User: The target is a bacterial HTH luxR-type domain-containing protein: MQKITYSSSMSLTPNHRLSVRELEVLKLIAEGQSNFEIAAHLYLSHSTVKTHVRAIFNKLGVDHRVQAAVAALRQGLI

The starting nanobody, numbered sequentially along its chain, is: QVQLQESGGGLVQAGGSLRLSCAASGSVSSIDYMGWYRQAPGKQREFVAISSKSITIYAGSVKGRFTISRDNAKNTVYLQMNSLEPEDTAVYYCNVGIGRVEYWGQGTQVTVSA

Predicted starting complex, target first:
């Protein structure tokens, strides 16, 4: 028996308006890097990375890293 | 239009294994991602696993026990579920992005008895 499929249009239009730096941080989150590793990779302080991570979570409407990474992947941000 | 066909659900004892499949058919163009969500009675739907060509992500609760994989020739995603626990009992939904359109299956029941 074939199941009924539901669909919705998924746009890559960024309603969240992530900055260039925030997008860089988000890509590294999705690759599994820690805040420490991200800070080293981007030459930022750990506190600066934490600020970017919090901003990303707020803009994407998510509560933690895994949710942010999944949202990024599904929305085509990465 | 795209159709998703899920299979592989059922009843299993704790510690057992199941393999879920979700095949996409119809106007299947470029597959952006394929993944699995689940919903237990009285709970919100929660993320399980998702895969694209370059990135695979698991929920922490299933990491190390579940493995997502793809057969691109068949446009099919699999979820190998090992070391199943009663807390894994839920309806499992296939979620696929194709041509920038999101599709959901109707779900397959997985029941894990103590």
């Amino acid at each position: 028996m074939q199941k009924i499929t539901y669909s919705s249009s998924m746009s890559l239009t960024p309603n969240h308006r992530l900055s260039v730096r925030e997008l860089e941080v988000l890509k590294l989150i999705a690759e599994g890097q820690s805040n420490f590793e991200i800070a080293a990779h981007l030459y930022l302080s750990h506190s600066t990375v934490k600020t970017h991570v919090r901003a990303i979570f707020n803009k994407l409407g998510v509560d933690h890293r895994v949710q942010a990474a999944v949202a990024a992947l599904r929305q085509g941000l990465i | 239009q795209v159709q998703l066909q899920e299979s592989g659900g059922g009843l299993v004892q704790a510690g057992g294994s199941l393999r879920l499949s979700c095949a996409a058919s119809g106007s299947v163009s470029s597959i952006d991602y394929m993944g699995w969500y689940r919903q237990a009675p009285g709970k919100q739907r929660e993320f399980v696993a998702i895969s694209s060509k370059s990135i695979t992500i698991y929920a922490g609760s299933v990491k190390g026990r579940f493995t997502i994989s793809r057969d691109n020739a068949k446009n099919t995603v699999y979820l190998q579920m090992n070391s199943l626990e009663p807390e894994d009992t839920a309806v499992y939904y296939c979620n696929v992005g194709i041509g920038r359109v999101e599709y959901w299956g109707q779900g397959t029941q997985v029941t894990v008895s103590a």

Reply: All structures and binding outcomes here are computed rather than measured.

User: In the nanobody's CDR2, I55 rests against target L73 and I78. What does I55W do?

Reply: Predicted affinity is far lower. The model cannot place this mutant reliably on the target. Tryptophan keeps the position hydrophobic, but its broad, rigid ring may be too large for the space beside target L73.

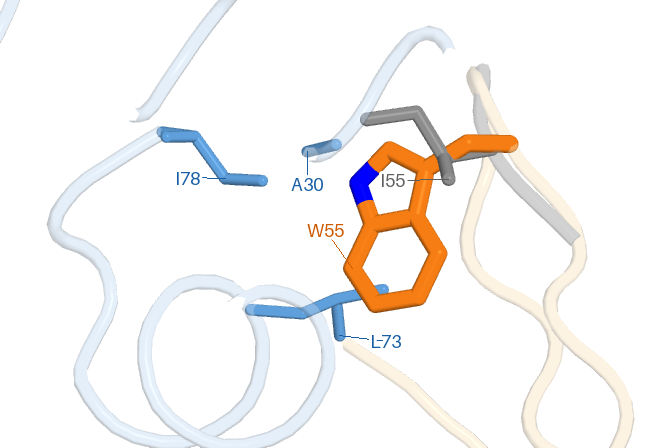
I55W laid onto the earlier pose near target A30, L73 and I78, with the old side chain gray, the new one orange and target residues blue. These views use one predicted model apiece and draw its polar contacts as dashes; the discussion ignores those that don't recur across predictions.

User: V101, in CDR3, has no consistent contact with the target. What about V101D?

Reply: The mutant is much less likely to bind, by the model, and has no dependable pose. No lost contact explains this, though a new negative charge could disturb the loop or its surroundings.

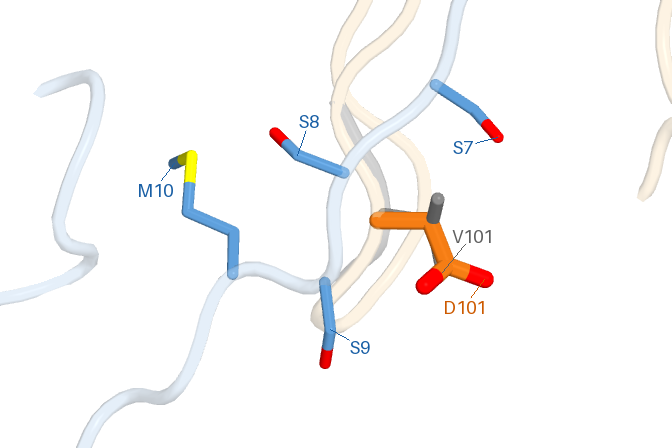
V101D laid onto the earlier pose, near target S7, S8, S9 and M10.

User: Its neighbor R100 lies against target L12. What happens with R100I+V101D?

Reply: Predicted affinity is about the same as for the starting design, which remains the incumbent. The pose, however, is different. I100 meets target K50, V53, R54 and F57 and makes a backbone hydrogen bond to target N35, while D101 forms a salt bridge with target K50. The aspartate may be tolerated here because this arrangement gives it a positive partner.

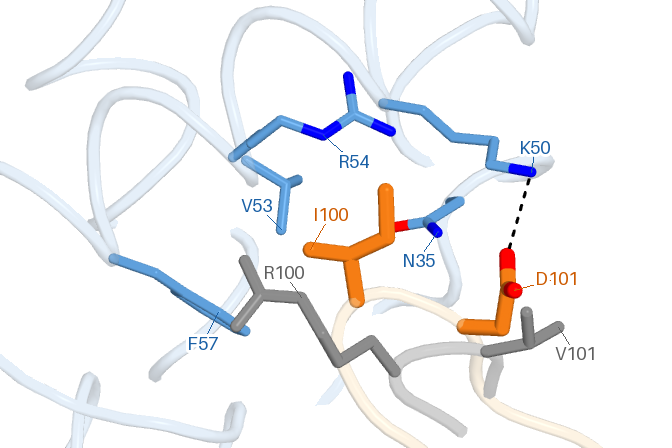
R100I+V101D with the old binder laid onto the new pose, near target N35, K50, V53, R54 and F57.

User: And R100G alone, removing the side chain that meets target L12?

Reply: Predicted affinity rises, and this mutant becomes the incumbent. G100 makes no lasting contact, and the nanobody's Y33 loses its contact with target L73. Since the gain comes without new packing, a long, charged arginine may have been a poor partner for a leucine, or glycine may let CDR3 settle more comfortably.

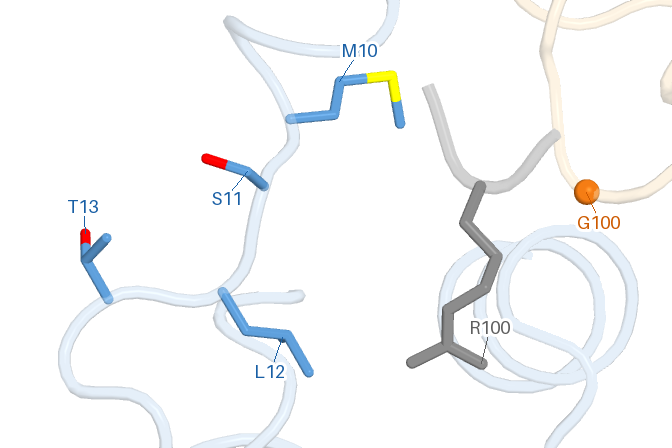
R100G beside target M10, S11, L12 and T13.

User: With G100 in place, CDR2's S52 only grazes target L73, while I55 packs against it. How does S52R+I55T fare?

Reply: Its predicted affinity is lower than the incumbent's. R52 lies against target L73 and hydrogen-bonds to its backbone, and T55 still reaches it, but the nanobody's I57 loses target V70. More polar side chains may suit this hydrophobic patch poorly despite the added bond, although either change could be responsible.

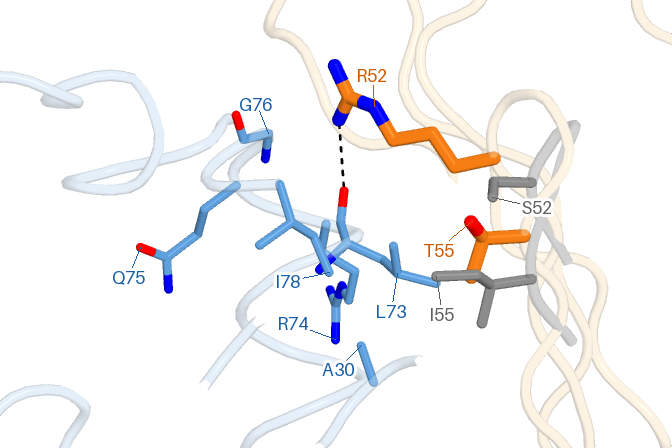
S52R+I55T beside target A30, L73, R74 and I78.

User: I57, also in CDR2, sits against target A69, V70 and L73. What does I57W bring?

Reply: A steep fall in predicted affinity. The pose shifts, with W57 contacting target A30, G32, V66 and A69 and hydrogen-bonding to the A30 backbone. The nanobody's N95 also gains a hydrogen bond to target R74. The ring probably cannot fit where isoleucine did, and contacts gained by displacing the binder need not make up for that.

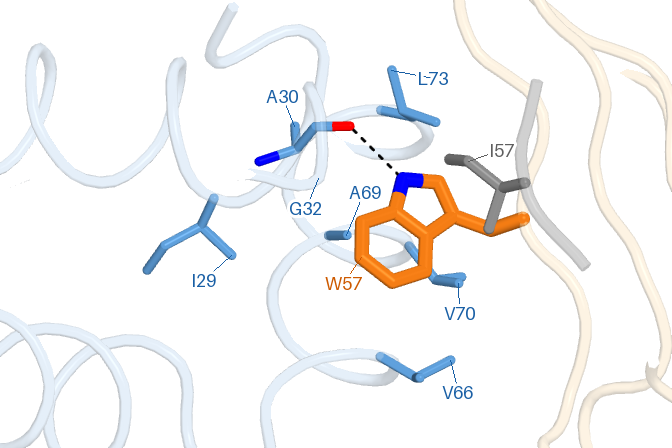
I57W among target A30, G32, V66, A69, V70 and L73.

User: What about S52V, at the serine that just brushes target L73?

Reply: By the model, this mutant is far less likely to bind, and no trustworthy pose emerges. Valine looks like a natural partner for leucine, so the contacts offer little explanation. The loop may need a small residue here, or serine's hydroxyl.

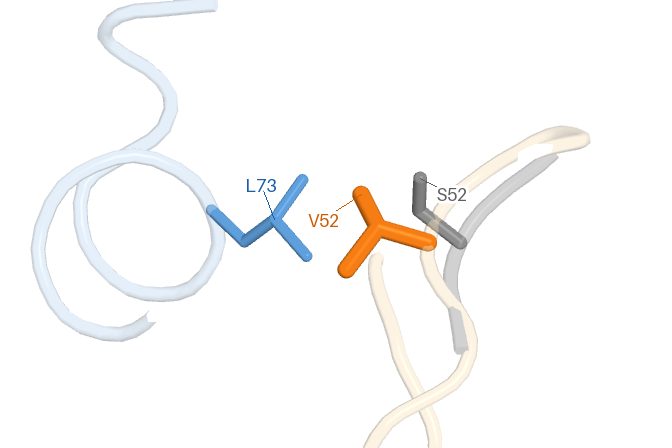
S52V laid onto the earlier pose, next to target L73.

User: In CDR1, Y33 leans on target R74, and CDR2's I55 on target L73. What comes of Y33G+I55L?

Reply: Predicted affinity falls sharply, and the placement becomes uncertain. Glycine removes the ring that lay against the arginine, while leucine moves the branch point of the side chain at 55. Either could loosen the fit.

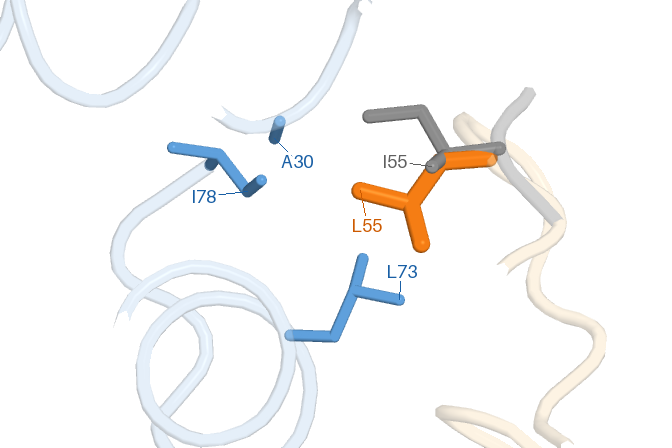
The I55L change laid onto the earlier pose, near target A30, L73 and I78.

User: CDR2's I50 packs against target R74, which CDR3's N95 only just reaches. How about I50E+N95Q?

Reply: Predicted affinity is much lower, with no reliable pose. Glutamate could in principle pair with the arginine, but position 50 is also close to target V70 and L73, where burying a charge would probably be costly. The glutamine's share of the loss is unknown.

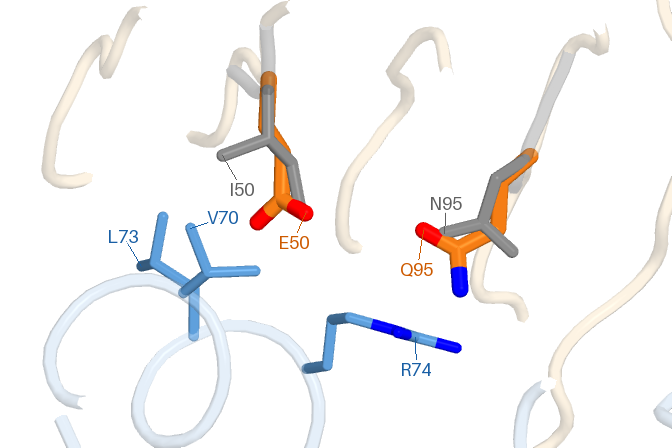
I50E+N95Q laid onto the earlier pose, near target V70, L73 and R74.

User: Y33 and I50 both touch target R74. What does Y33W+I50P do?

Reply: It leaves the nanobody far less likely to bind, by the model, which finds no convincing arrangement. Proline may distort the backbone leading into CDR2, and tryptophan may crowd the arginine, but the two effects cannot be separated.

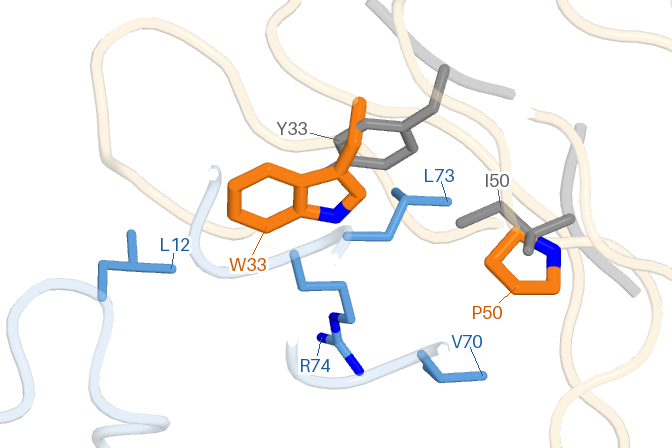
Y33W+I50P near target L12, V70, L73 and R74.

User: And N95E by itself, where the asparagine makes only glancing contact with target R74?

Reply: Predicted affinity is essentially unchanged, so the incumbent stays. E95 forms a salt bridge with target R74, the pose shifts, and the nanobody's Y33 regains target L73. The new attraction may be offset by the cost of drawing a charged group out of water.

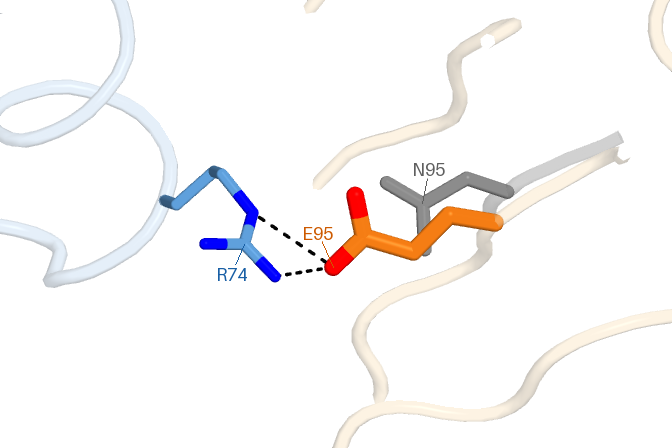
N95E beside target R74.

User: Y33 rests on target R74, and V101 now skims target I4. What happens with Y33P+V101T?

Reply: There is no appreciable difference in predicted affinity, and neither change is kept. In a shifted pose, P33 meets target L73 and T101 has no consistent partner. The nanobody's I55 picks up target E31, while its N95 hydrogen-bonds to target R74 and its W104 packs against that arginine. These contacts may compensate for the missing tyrosine.

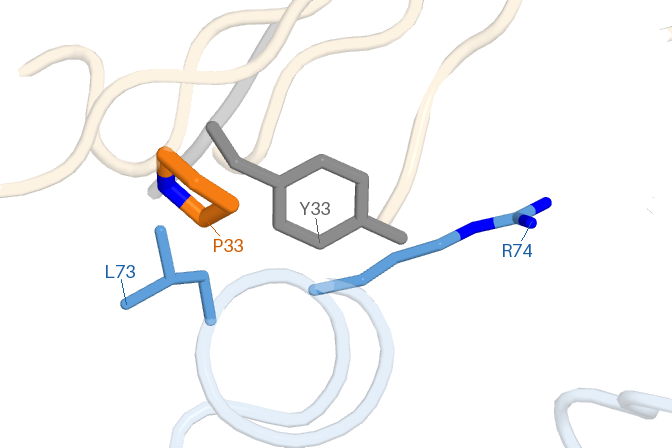
The Y33P change beside target L73 and R74.

User: What about Y33D+I50W, again replacing two residues that lie against target R74?

Reply: Predicted affinity falls a long way, and the model settles on no clear pose. An acid near the arginine is evidently not enough in this pairing. Tryptophan may overfill position 50, or the short aspartate may fail to replace the tyrosine's packing.

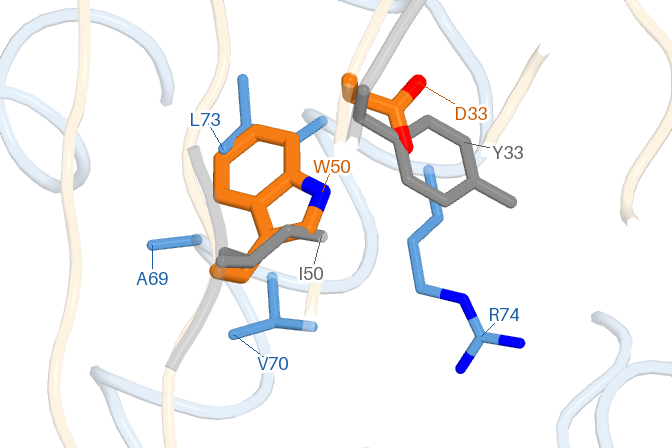
Y33D+I50W laid onto the earlier pose, near target A69, V70, L73 and R74.

User: I57 covers target A69, V70 and L73, and N95 sits at the edge of target R74. How does I57Q+N95L compare?

Reply: It is much less likely to bind, by the model, and lacks a credible pose. It puts a polar amide against a hydrophobic patch and a hydrophobic side chain near a charge. Both are plausible mismatches.

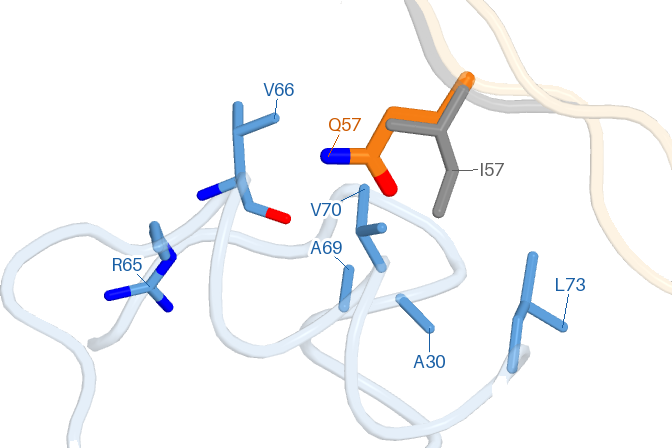
The I57Q change laid onto the earlier pose, near target V66, A69, V70 and L73.

User: I50V trims just one carbon from a residue touching target R74. What follows?

Reply: Predicted affinity is lower. V50 contacts target L73 instead of R74, and the nanobody's Y33 also reaches L73. Isoleucine's extra length seems to matter, perhaps because it supports the arginine's side chain.

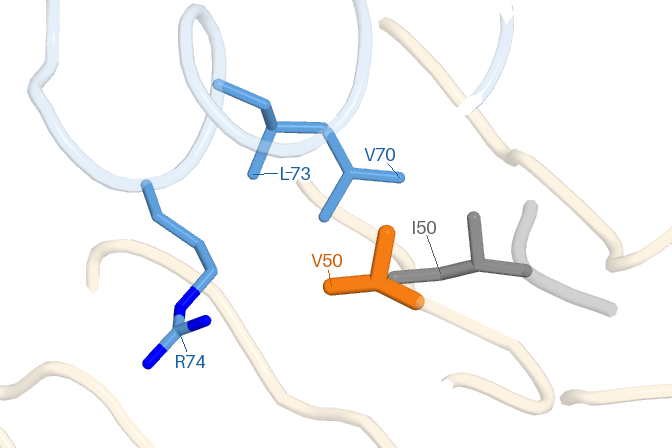
I50V beside target V70, L73 and R74.

User: CDR1's D32 has no regular target contact, while I57 meets target A69, V70 and L73. What about D32N+I57V?

Reply: Predicted affinity is higher, making this the new incumbent, with G100 retained. N32 likewise has no regular contact. V57 packs only against target A69, and the nanobody's I55 gains target E31. A slightly smaller hydrophobic residue may let CDR2 seat better, but removing the charge at 32 could also contribute, so neither change can take the credit alone.

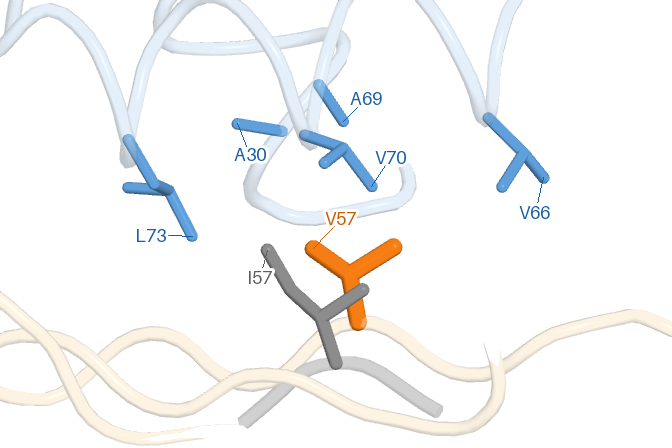
The I57V change among target A30, V66, A69, V70 and L73.

User: In that design, I55 touches target A30, E31 and L73, and the adjacent S54 has no stable contact. What does S54T+I55L do?

Reply: Predicted affinity falls. L55 keeps the same three partners and T54 gains none, but the nanobody's S52 loses target L73. Altered branching at either position may nudge the loop out of its fit.

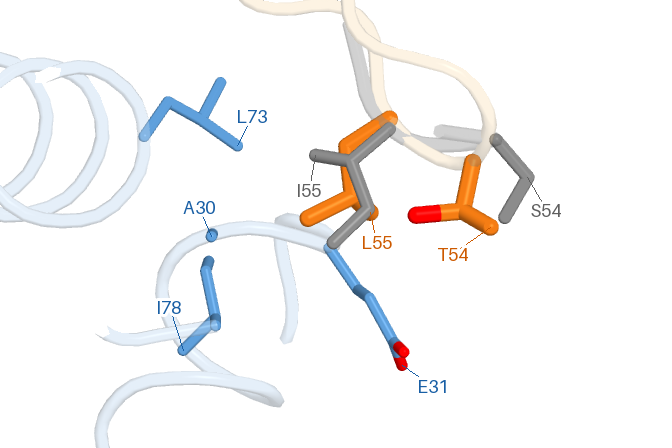
S54T+I55L near target A30, E31, L73 and I78.

User: V57 rests on target A69. What happens with V57G?

Reply: The mutant's predicted affinity is far below the incumbent's. The pose shifts and G57 merely grazes target V66. The nanobody's I50 trades target L73 and R74 for V70, while its Y33 gains L73. Position 57 seems to need a compact hydrophobic side chain, since both glycine and tryptophan displace the binder.

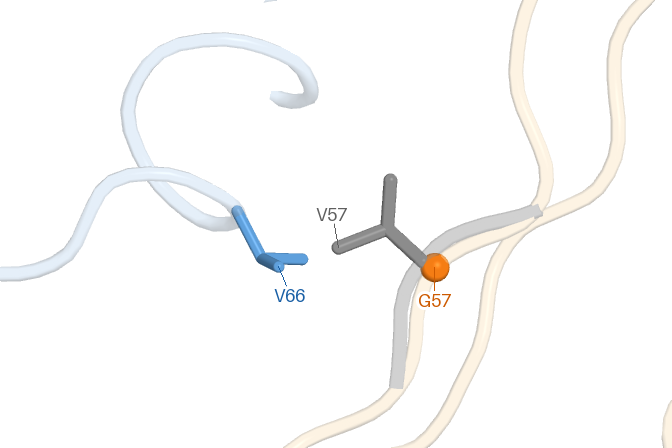
V57G with the old binder laid onto the new pose, near target V66.

User: Which design is best overall?

Reply: The one carrying D32N+I57V+R100G. Its predicted affinity is far higher than the starting nanobody's, though the modelled interface is only moderately certain. Its sequence is: QVQLQESGGGLVQAGGSLRLSCAASGSVSSINYMGWYRQAPGKQREFVAISSKSITVYAGSVKGRFTISRDNAKNTVYLQMNSLEPEDTAVYYCNVGIGGVEYWGQGTQVTVSA

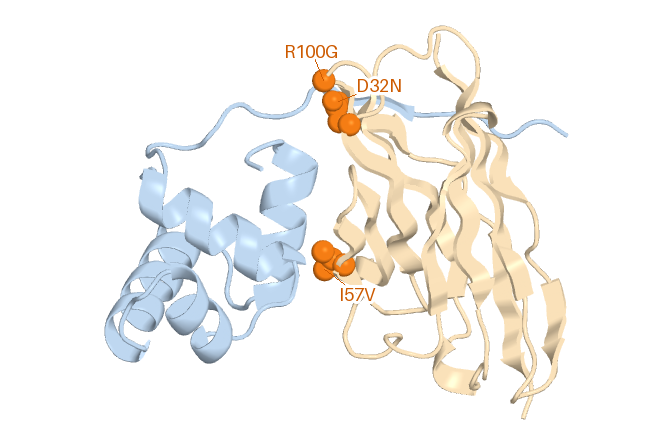
The final complex, with the target pale blue, the binder pale orange and side chains that differ from the start as orange spheres.

User: What does this target want from a binder?

Reply: The predictions favor close hydrophobic packing on the helix bearing target V66, A69, V70 and L73. The nanobody's F47 covers V66 and V70, its V57 meets A69, and its I50, S52 and I55 gather around L73, with I55 extending to target A30 and E31. Shape appears to matter here, with isoleucine preferred at 50 and 55, serine at 52, and a compact branched residue at 57.

Target R74 is the polar center, with a hydrogen bond from the nanobody's Y37, a salt bridge from its E102, and packing from its Y33 and I50. Near the target's N terminus, the nanobody's L4 makes a backbone hydrogen bond to T5, its Y103 lies against T5 and S7, and its Q106 against I4. Of these, L4, Y37, F47, E102, Y103 and Q106 are never varied, so their importance is inferred from contacts alone.

The predictions also favor glycine over arginine at binder position 100, and show no gain from an extra salt bridge at 95. They argue against tryptophan at 55 or 57, valine at 50 or 52, glycine at 57 and aspartate at 101 in this pose. Less certainly, because those changes come in pairs, they discourage adding polar or charged side chains against the hydrophobic patch.